The binder covers a surface made of a helical stretch near the target's N-terminus, rich in leucines and bordered by charges, and an adjoining patch of strands bearing aromatic and lysine side chains. The target is a DUF721 domain-containing protein from Actinomycetota, possibly just one domain of it. All structures and binding effects here are a prediction model's presumably reasonable guesses, not measurements.

Target sequence: MKKIKDLMAQLLEEEGVQELREVLRLKDAWKDIVGERMAEKTFPYKLENGRLFVGAESHAWVQELHYQVENIKTQAREGFGLEIRQVVIKKVNVK

Starting 85-residue minibinder: HDDEEEEEEREEIEEQIEIFEVHLLDFLEKHLKFFSDGEKDPEVIPEFRIFYRRMLRMDRRIPEVDGGGRIFRLMFEILREFLKQ

Here is the predicted structure of the unmutated complex.
């Protein structure tokens, strides 16, 4: 148990982990941000230099996400203090 | 030899790794107290095995993609240590 705890402490200190944890906070609130239907088919997966990467299961959901970009930016800023410059939407295969 | 196809495949692998890292960190943070207390919730053991098998596949691919993350390796080591117990 001490070894796992030490490894977790090392992980949380790694460069880039805090941005990954911020993605997790967005993921936990994702249904509240984009709505239940979209949250079942889309997900945030990366935050890099103010760019939020959002995956979608189909091209139709990619198109729908474009209508949510400003809402996503607003909710991230107001709810989490995150300034998102760009939302990058990708069609991804989730298995 | 088609470099565009290789680059697209590399990008897919990188995206899959990045997506997986989100899922795994989410899982680890939600179960962190169980790790600290040394007790295992038997309901999460099958999920740990699934993550472990996925990480074995991804570990073989990380040298090929360049920049295999310290984050991925640390999470893999954490999962490996958990499964030893």
């Amino acid at each position: 148990m001490k070894k796992i705890k030490d490894l977790m402490a090392q992980l949380l200190e790694e460069e880039g982990v805090q941005e990954l944890r911020e993605v997790l906070r967005l993921k936990d609130a994702w249904k509240d941000i984009v709505g239940e239907r979209m949250a079942e088919k889309t997900f945030p997966y990366k935050l890099e230099n103010g760019r939020l990467f959002v995956g979608a299961e189909s091209h139709a959901w990619v198109q729908e996400l474009h209508y949510q970009v400003e809402n996503i930016k607003t909710q991230a800023r107001e709810g989490f203090g995150l300034e998102i410059r760009q939302v990058v939407i990708k069609k991804v295969n989730v298995k | 030899h088609d470099d565009e196809e290789e680059e697209e495949e590399r990008e897919e692998i990188e995206e899959q790794i990045e997506i997986f890292e989100v899922h795994l960190l989410d899982f680890l943070e939600k179960h962190l107290k169980f790790f600290s207390d040394g007790e295992k919730d038997p309901e999460v053991i099958p999920e740990f095995r699934i993550f472990y098998r996925r990480m074995l596949r991804m570990d073989r691919r990380i040298p090929e993609v360049d920049g295999g993350g310290r984050i991925f390796r640390l999470m893999f080591e954490i999962l490996r240590e958990f499964l030893k117990q």

The binder's first helix runs from target Phe43 and Tyr45 across Leu20 and Leu24, while its third lies along target Ile4, Leu7 and Leu11. Each variant is made from and compared with the reference, the best design so far, which is initially the starting one.

L28K/R70W replaces binder Leu28, which rests on target Met8, and Arg70, which forms a salt bridge with target Glu14. The predicted effect is strongly negative. The variant has no reliable pose, so its contacts cannot be read. Putting a charge against methionine and removing an ion pair are both plausible costs.

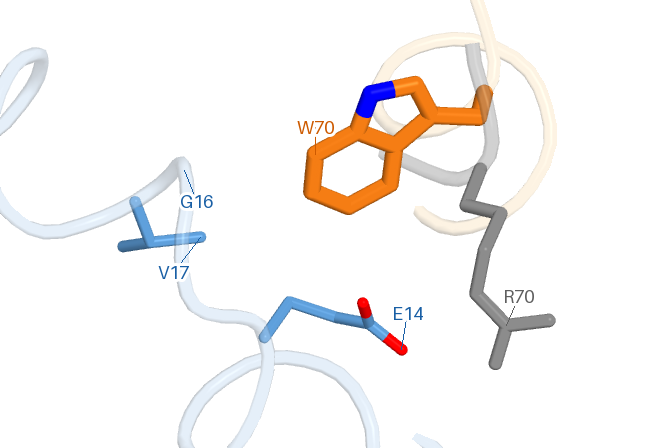
R70W near target Glu14, Gly16 and Val17, with the old side chain in gray, the new one in orange and target residues in blue. Each close-up shows one of several predicted models, with close polar atoms joined by dashes; the discussion ignores those that don't recur across predictions.

In G38R/E77D, binder Gly38 only grazes target Met1, and Glu77 lies against target Leu7. The predicted effect is neutral, and the reference stays. The arginine finds no lasting partner and the aspartate still reaches Leu7, so little changes at either position.

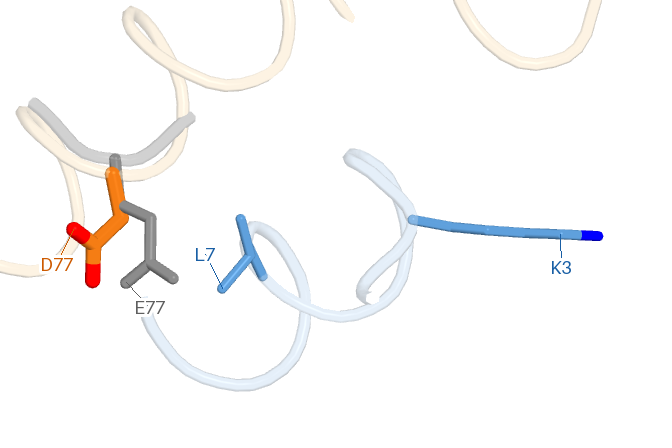
E77D beside target Lys3 and Leu7.

E81A/Q85N alters the binder's C-terminal end, where Glu81 touches target Ile4 and pairs with Lys3, and Gln85 meets target Met1. The prediction is essentially unchanged. The alanine just brushes target Ile4 and Leu7, and the asparagine makes no consistent contact. The lost salt bridge appears dispensable, perhaps because water competes well for charges at the rim.

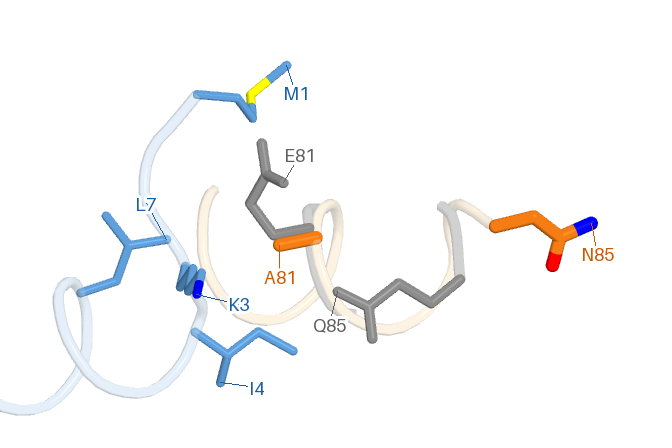
E81A/Q85N with target Met1, Lys3, Ile4 and Leu7.

E29R/I78N reverses the charge of binder Glu29, the partner of target Arg21, and replaces Ile78, which sits among target Leu7, Met8 and Leu11. The predicted effect is negative. The arginine reaches target Met8 and Asp28, but the asparagine keeps only Leu7. A polar amide probably suits this oily patch poorly, though the arginine may share the blame.

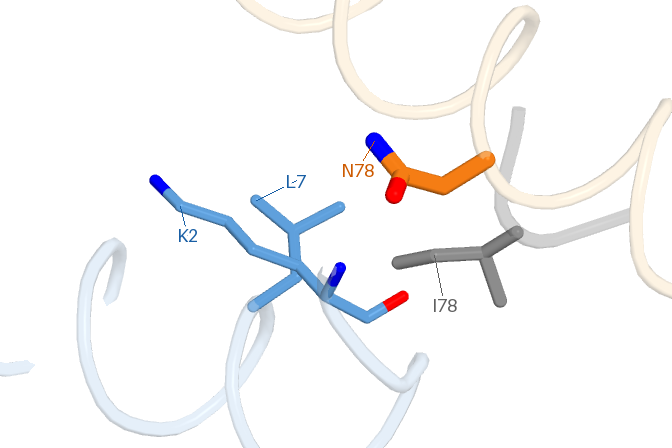
I78N near target Lys2 and Leu7, with the old binder laid onto the new pose.

E18V/E29L exchanges two binder glutamates: Glu18 lies on target Tyr45 and pairs with Lys46, and Glu29 pairs with target Arg21. The predicted effect is positive, and this variant becomes the reference. The valine stays against Tyr45 and Lys46, the leucine meets target Leu12, and binder Glu15 gains a hydrogen bond to Tyr45. Nonpolar contact may be worth more here than the lost salt bridges, but neither replacement can be credited alone.

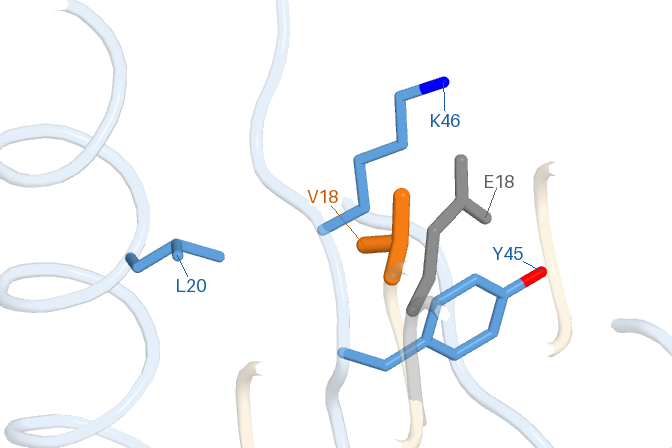
E18V among target Leu20, Tyr45 and Lys46.

I78T/E81G shrinks binder Ile78, on target Leu7, Met8 and Leu11, and Glu81, on target Lys3 and Ile4. Here the predicted effect is negative. The threonine holds only Met8, the glycine hardly reaches the target, and binder Glu77 loses target Leu7. Since alanine was tolerated at 81, likely causes are the thinner packing at 78 and glycine's tendency to loosen a helix.

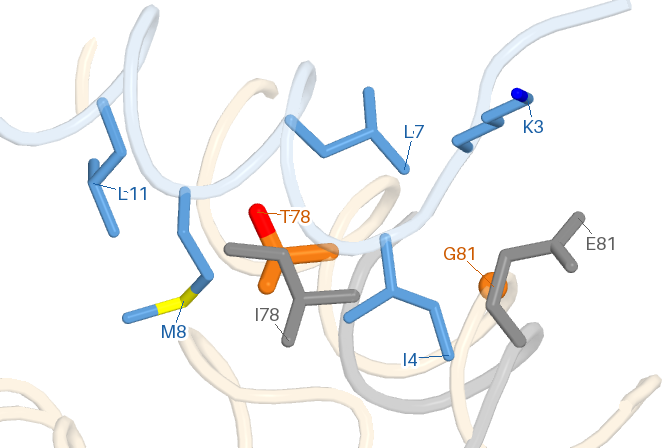
I78T/E81G facing target Lys3, Ile4, Leu7, Met8 and Leu11.

E15D/L28M changes binder Glu15, which hydrogen-bonds to target Tyr45 and pairs with Lys90, and Leu28, which rests on target Met8. The variant has a positive predicted effect and takes over as the reference. The aspartate keeps both polar interactions, settles against Tyr45 and adds a salt bridge to target Lys46, while the methionine only skims Met8. The contacts point to a shorter acid fitting well between the lysines, although it is not tested alone.

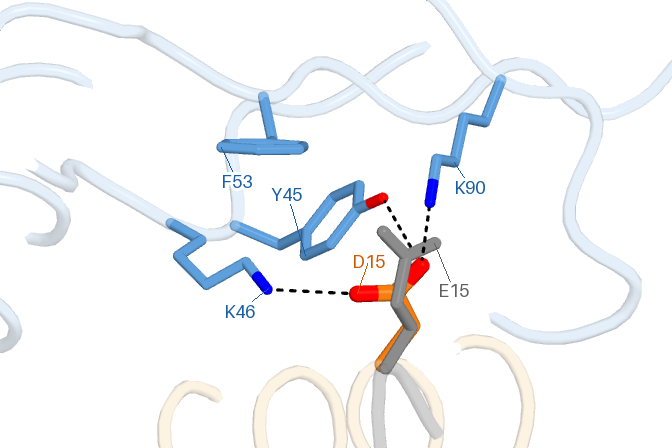
E15D with target Tyr45, Lys46, Phe53 and Lys90.

V18D/F35D puts acids in place of binder Val18, on target Tyr45 and Lys46, and Phe35, on target Ile4. The predicted effect is negligible, so neither is kept. Binder Asp18 pairs with Lys46 as Asp15 lets go of it. The aspartate at 35 has no stable contact, but binder Phe34 now covers Ile4. In both places a neighbor seems to take over the lost role.

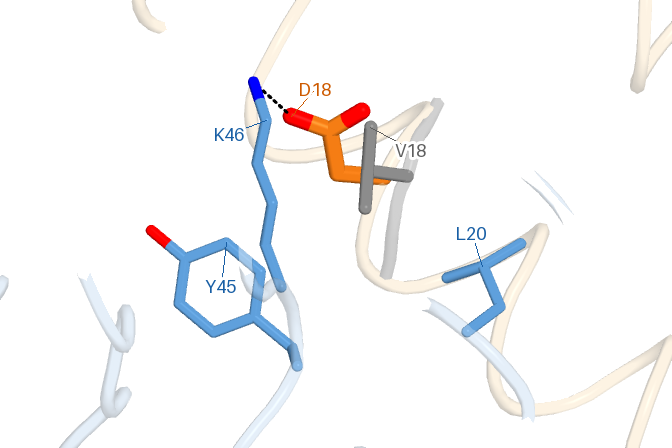
V18D beside target Leu20, Tyr45 and Lys46.

M28H/L29K replaces binder Met28 and Leu29, which in the current reference lie only lightly against target Met8 and against target Leu12 and Leu24, respectively. The predicted effect is sharply negative, and no trustworthy pose emerges. As with L28K/R70W, polar character near this hydrophobic face may be costly, even where the original contacts are light.

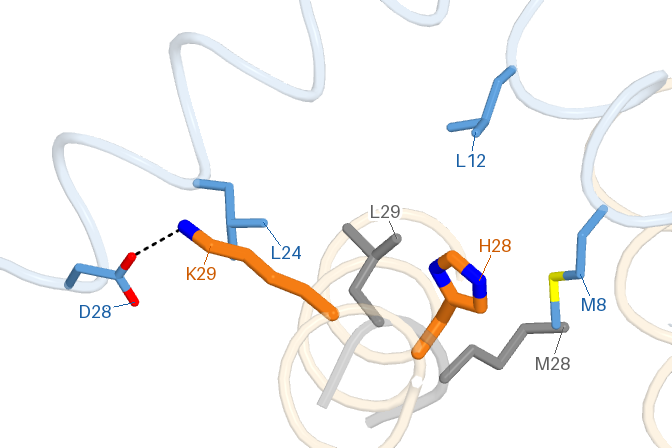
M28H/L29K near target Met8, Leu12, Leu24 and Asp28.

L29Q/I78M changes binder Leu29, loosely against target Leu12 and Leu24, and Ile78, on target Leu7, Met8 and Leu11. The predicted effect comes out negative. The glutamine merely brushes Leu24, the methionine misses Leu11, and binder Ile71 shifts from target Gly16 and Leu20 toward Leu11. Polarity at 29 or a flexible, unbranched chain at 78 could be responsible.

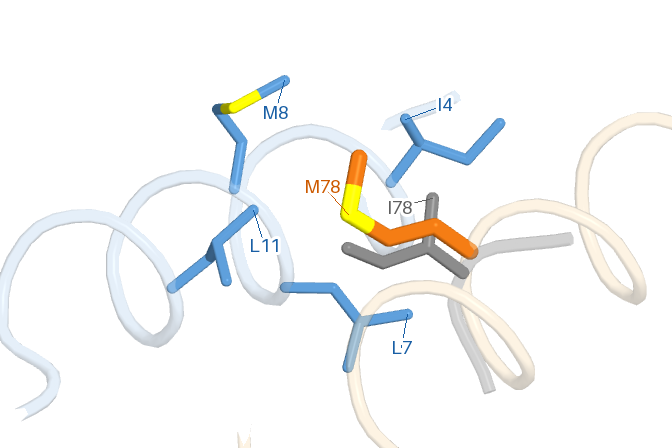
I78M with target Ile4, Leu7, Met8 and Leu11.

I19L/I71Q involves two well-packed binder isoleucines: Ile19 contacts target Phe43, Tyr45, Val92 and Val94, and Ile71 contacts target Gly16, Val17 and Leu20. The predicted effect is negative. The leucine loses the valines, the glutamine loses Leu20, and binder Asp15 and Val22 both come away from Tyr45. Shape may matter at 19, since even an isomer covers less, though the amide at 71 is an equally plausible cost.

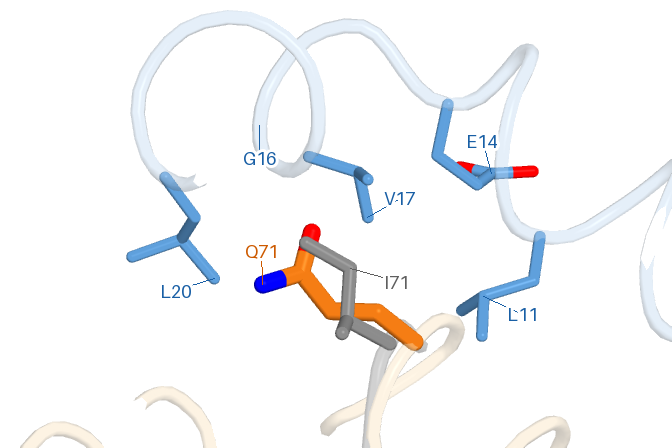
I71Q among target Leu11, Glu14, Gly16, Val17 and Leu20.

L25V/L74V shortens binder Leu25, on target Leu20 and Leu24, and Leu74, on target Gln10, Leu11 and Glu14. A large negative effect is predicted. The valines retain only Leu24 and Leu11, respectively, and binder Ile78 also slips off Leu11. Valine has less reach than leucine and favors helices less, so both binding helices probably sit less snugly.

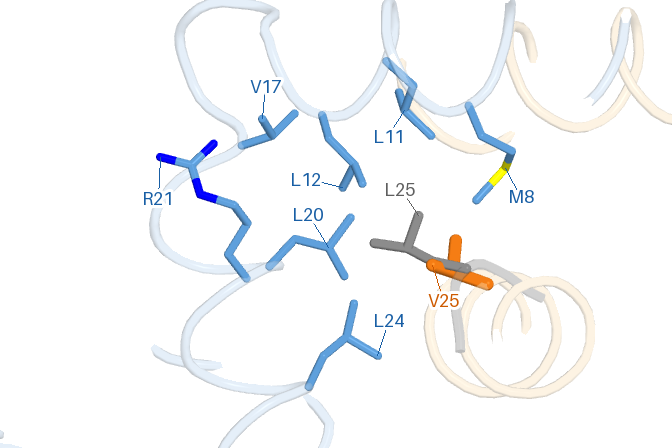
L25V with target Met8, Leu11, Leu12, Val17, Leu20, Arg21 and Leu24.

V18L/E21Q changes binder Val18, on target Tyr45 and Lys46, and Glu21, at the fringe of target Leu20. The predicted effect is about nil, and the reference stands. The leucine extends to Leu20 while binder Ile71 loses it, and the glutamine remains peripheral. Position 18 appears permissive, with valine, aspartate and leucine variants faring alike.

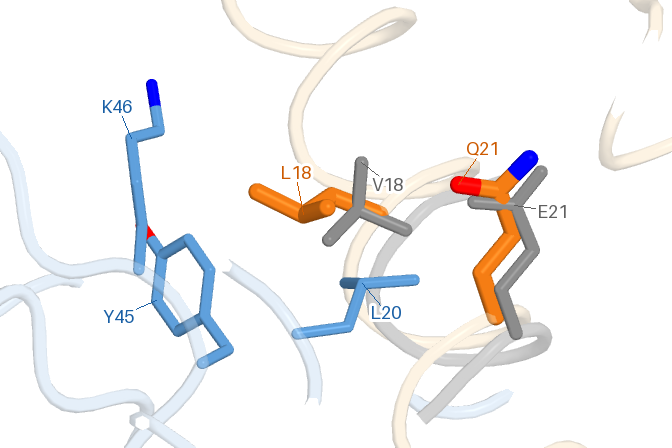
V18L/E21Q near target Leu20, Tyr45 and Lys46.

D26L/M75W replaces binder Asp26, which touches target Leu24 and pairs with Lys27 despite the nearby like charge of target Asp28, and Met75, which lies on target Leu11. The predicted effect is heavily negative, with no dependable pose to inspect. The lost salt bridge or crowding by the bulky indole could explain it.

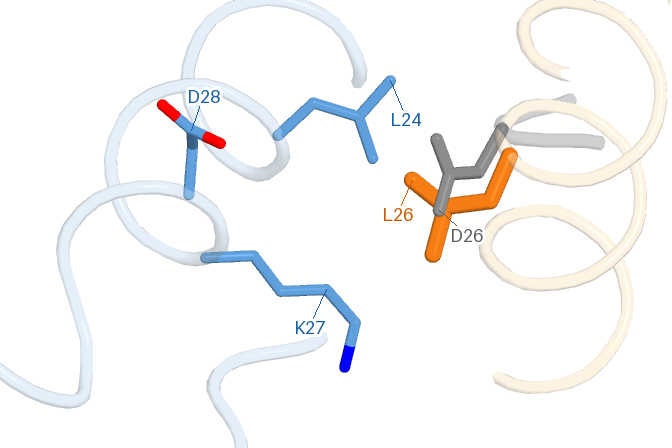
D26L beside target Leu24, Lys27 and Asp28.

E77I/I78V alters binder Glu77, on target Leu7, and Ile78, on target Leu7, Met8 and Leu11. The predicted effect is roughly neutral, and neither replacement is adopted. The isoleucine keeps Leu7, and the valine keeps Leu7 and Met8. Valine loses Leu11 just as methionine does, so that contact alone cannot explain the results at 78. A branched, nonpolar side chain may be what counts, or the isoleucine at 77 may compensate.

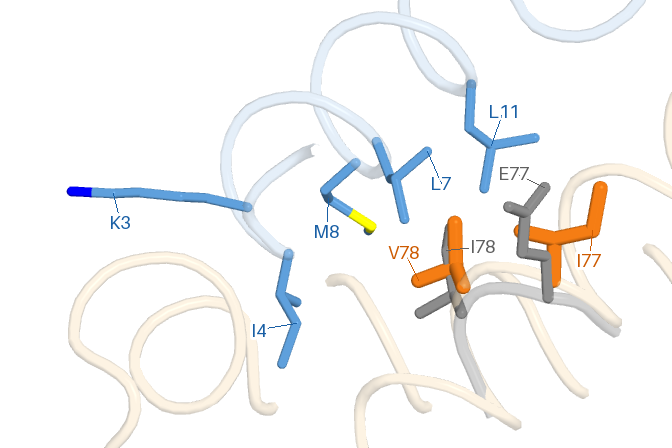
E77I/I78V facing target Lys3, Ile4, Leu7, Met8 and Leu11.

D15Q/I19W changes binder Asp15, which engages target Tyr45, Lys46 and Lys90, and Ile19, which nestles among target Phe43, Tyr45, Val92 and Val94. The predicted effect is negative by a wide margin. The glutamine still touches Tyr45 but loses the hydrogen bond and salt bridges, and the tryptophan misses Val92. Losing the charge and overfilling the neighboring site probably undermine the hold on the strands.

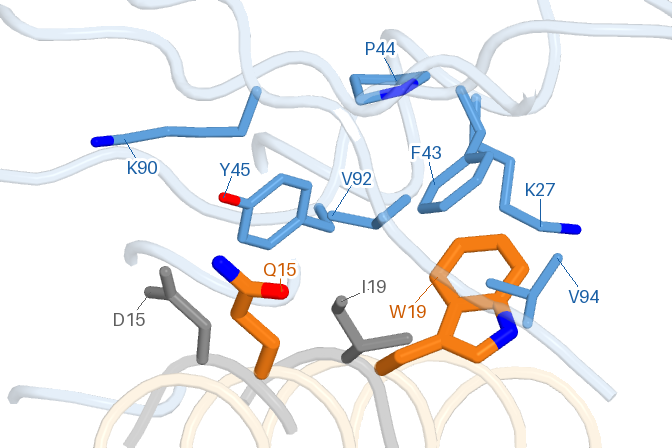
D15Q/I19W with target Lys27, Phe43, Pro44, Tyr45, Lys90, Val92 and Val94.

M28W/F82W enlarges binder Met28, which skims target Met8, and Phe82, which covers target Ile4. This variant has a negative predicted effect. The tryptophans lie on those same partners, while binder Leu25 loses target Leu20. Extra bulk may displace the first helix, but the contacts explain little.

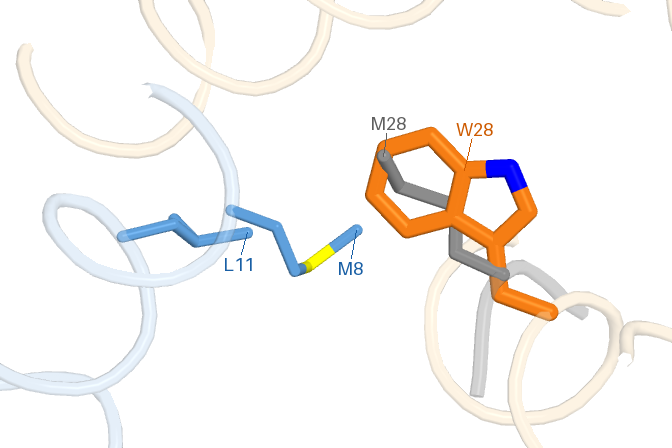
M28W near target Met8 and Leu11.

F35V/I71Y replaces binder Phe35, on target Ile4, and Ile71, on target Gly16, Val17 and Leu20. The effect is predicted to be negative. The valine only grazes target Met1. The tyrosine reaches target Leu11 and Glu14 and hydrogen-bonds to the backbone of target Glu15 and Val17. However, binder Arg70 loses its salt bridge and Asp15 its hydrogen bond, suggesting that the ring gains contacts at the expense of the wider fit.

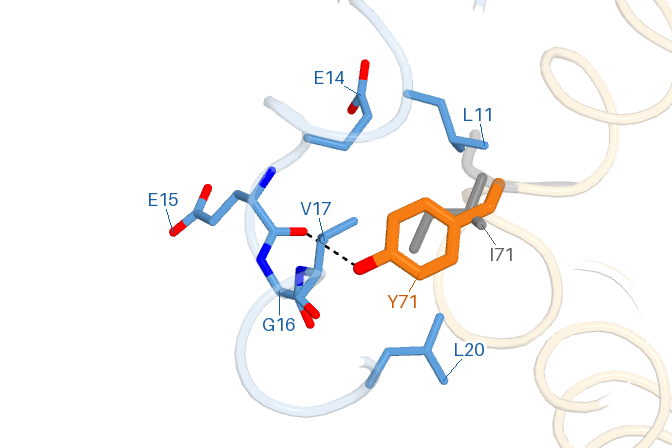
I71Y among target Leu11, Glu14, Glu15, Gly16, Val17 and Leu20.

L32R/F35V changes two binder loop residues: Leu32, which has no persistent target contact, and Phe35, on target Ile4. The predicted effect is positive, making this the new reference. The valine now lies on target Lys5 and Met8, binder Phe34 takes over Ile4, Ile71 adds target Leu11, and Lys30 pairs with target Asp28. The arginine sits near the like charge of target Arg21, which does not explain a gain. A repositioned loop may be responsible, and the result suggests that the tyrosine was the main liability in F35V/I71Y.

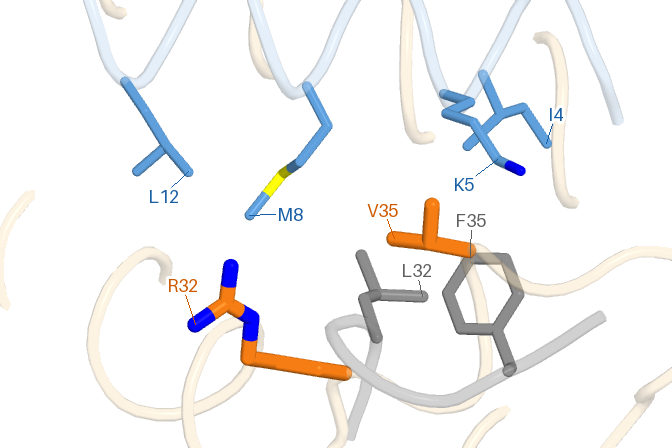
L32R/F35V near target Ile4, Lys5, Met8 and Leu12, with the old binder laid onto the new pose.

The best design overall carries E15D/E18V/L28M/E29L/L32R/F35V. Its modelled interface is confident, and it is predicted to be far better than the start.

Final sequence: HDDEEEEEEREEIEDQIVIFEVHLLDFMLKHRKFVSDGEKDPEVIPEFRIFYRRMLRMDRRIPEVDGGGRIFRLMFEILREFLKQ

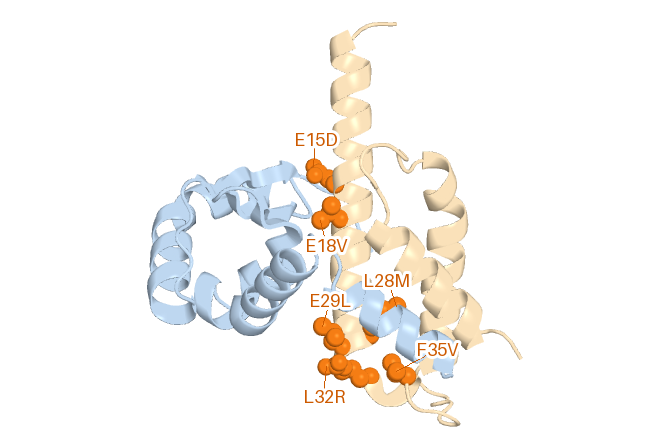
The final complex, with the target in pale blue, the binder in pale orange and side chains that differ from the start as orange spheres.

Because replacements come in pairs, preferences at single positions remain inferences. On the target's strands, the predictions favor an acid at binder position 15, preferably aspartate, to engage Tyr45, Lys46 and Lys90, and isoleucine at 19 among Phe43, Tyr45, Val92 and Val94. Along the target's helices they favor closely fitted nonpolar side chains: binder Leu25 on target Leu20 and Leu24, and binder Ile71, Leu74, Met75 and Ile78 around target Leu11. Methionine and leucine suit binder positions 28 and 29, and the loop's Phe34 and Val35 cover target Ile4 and Met8. Binder Asp26 and Arg70 are best kept paired with target Lys27 and Glu14, while positions 18, 77, 81 and 85 allow more freedom. The predictions disfavor polar or positive side chains at binder positions 28 and 29, polar ones at 71 and 78, shortening the leucines at 25 and 74 together, and large aromatic rings where a smaller side chain already fits.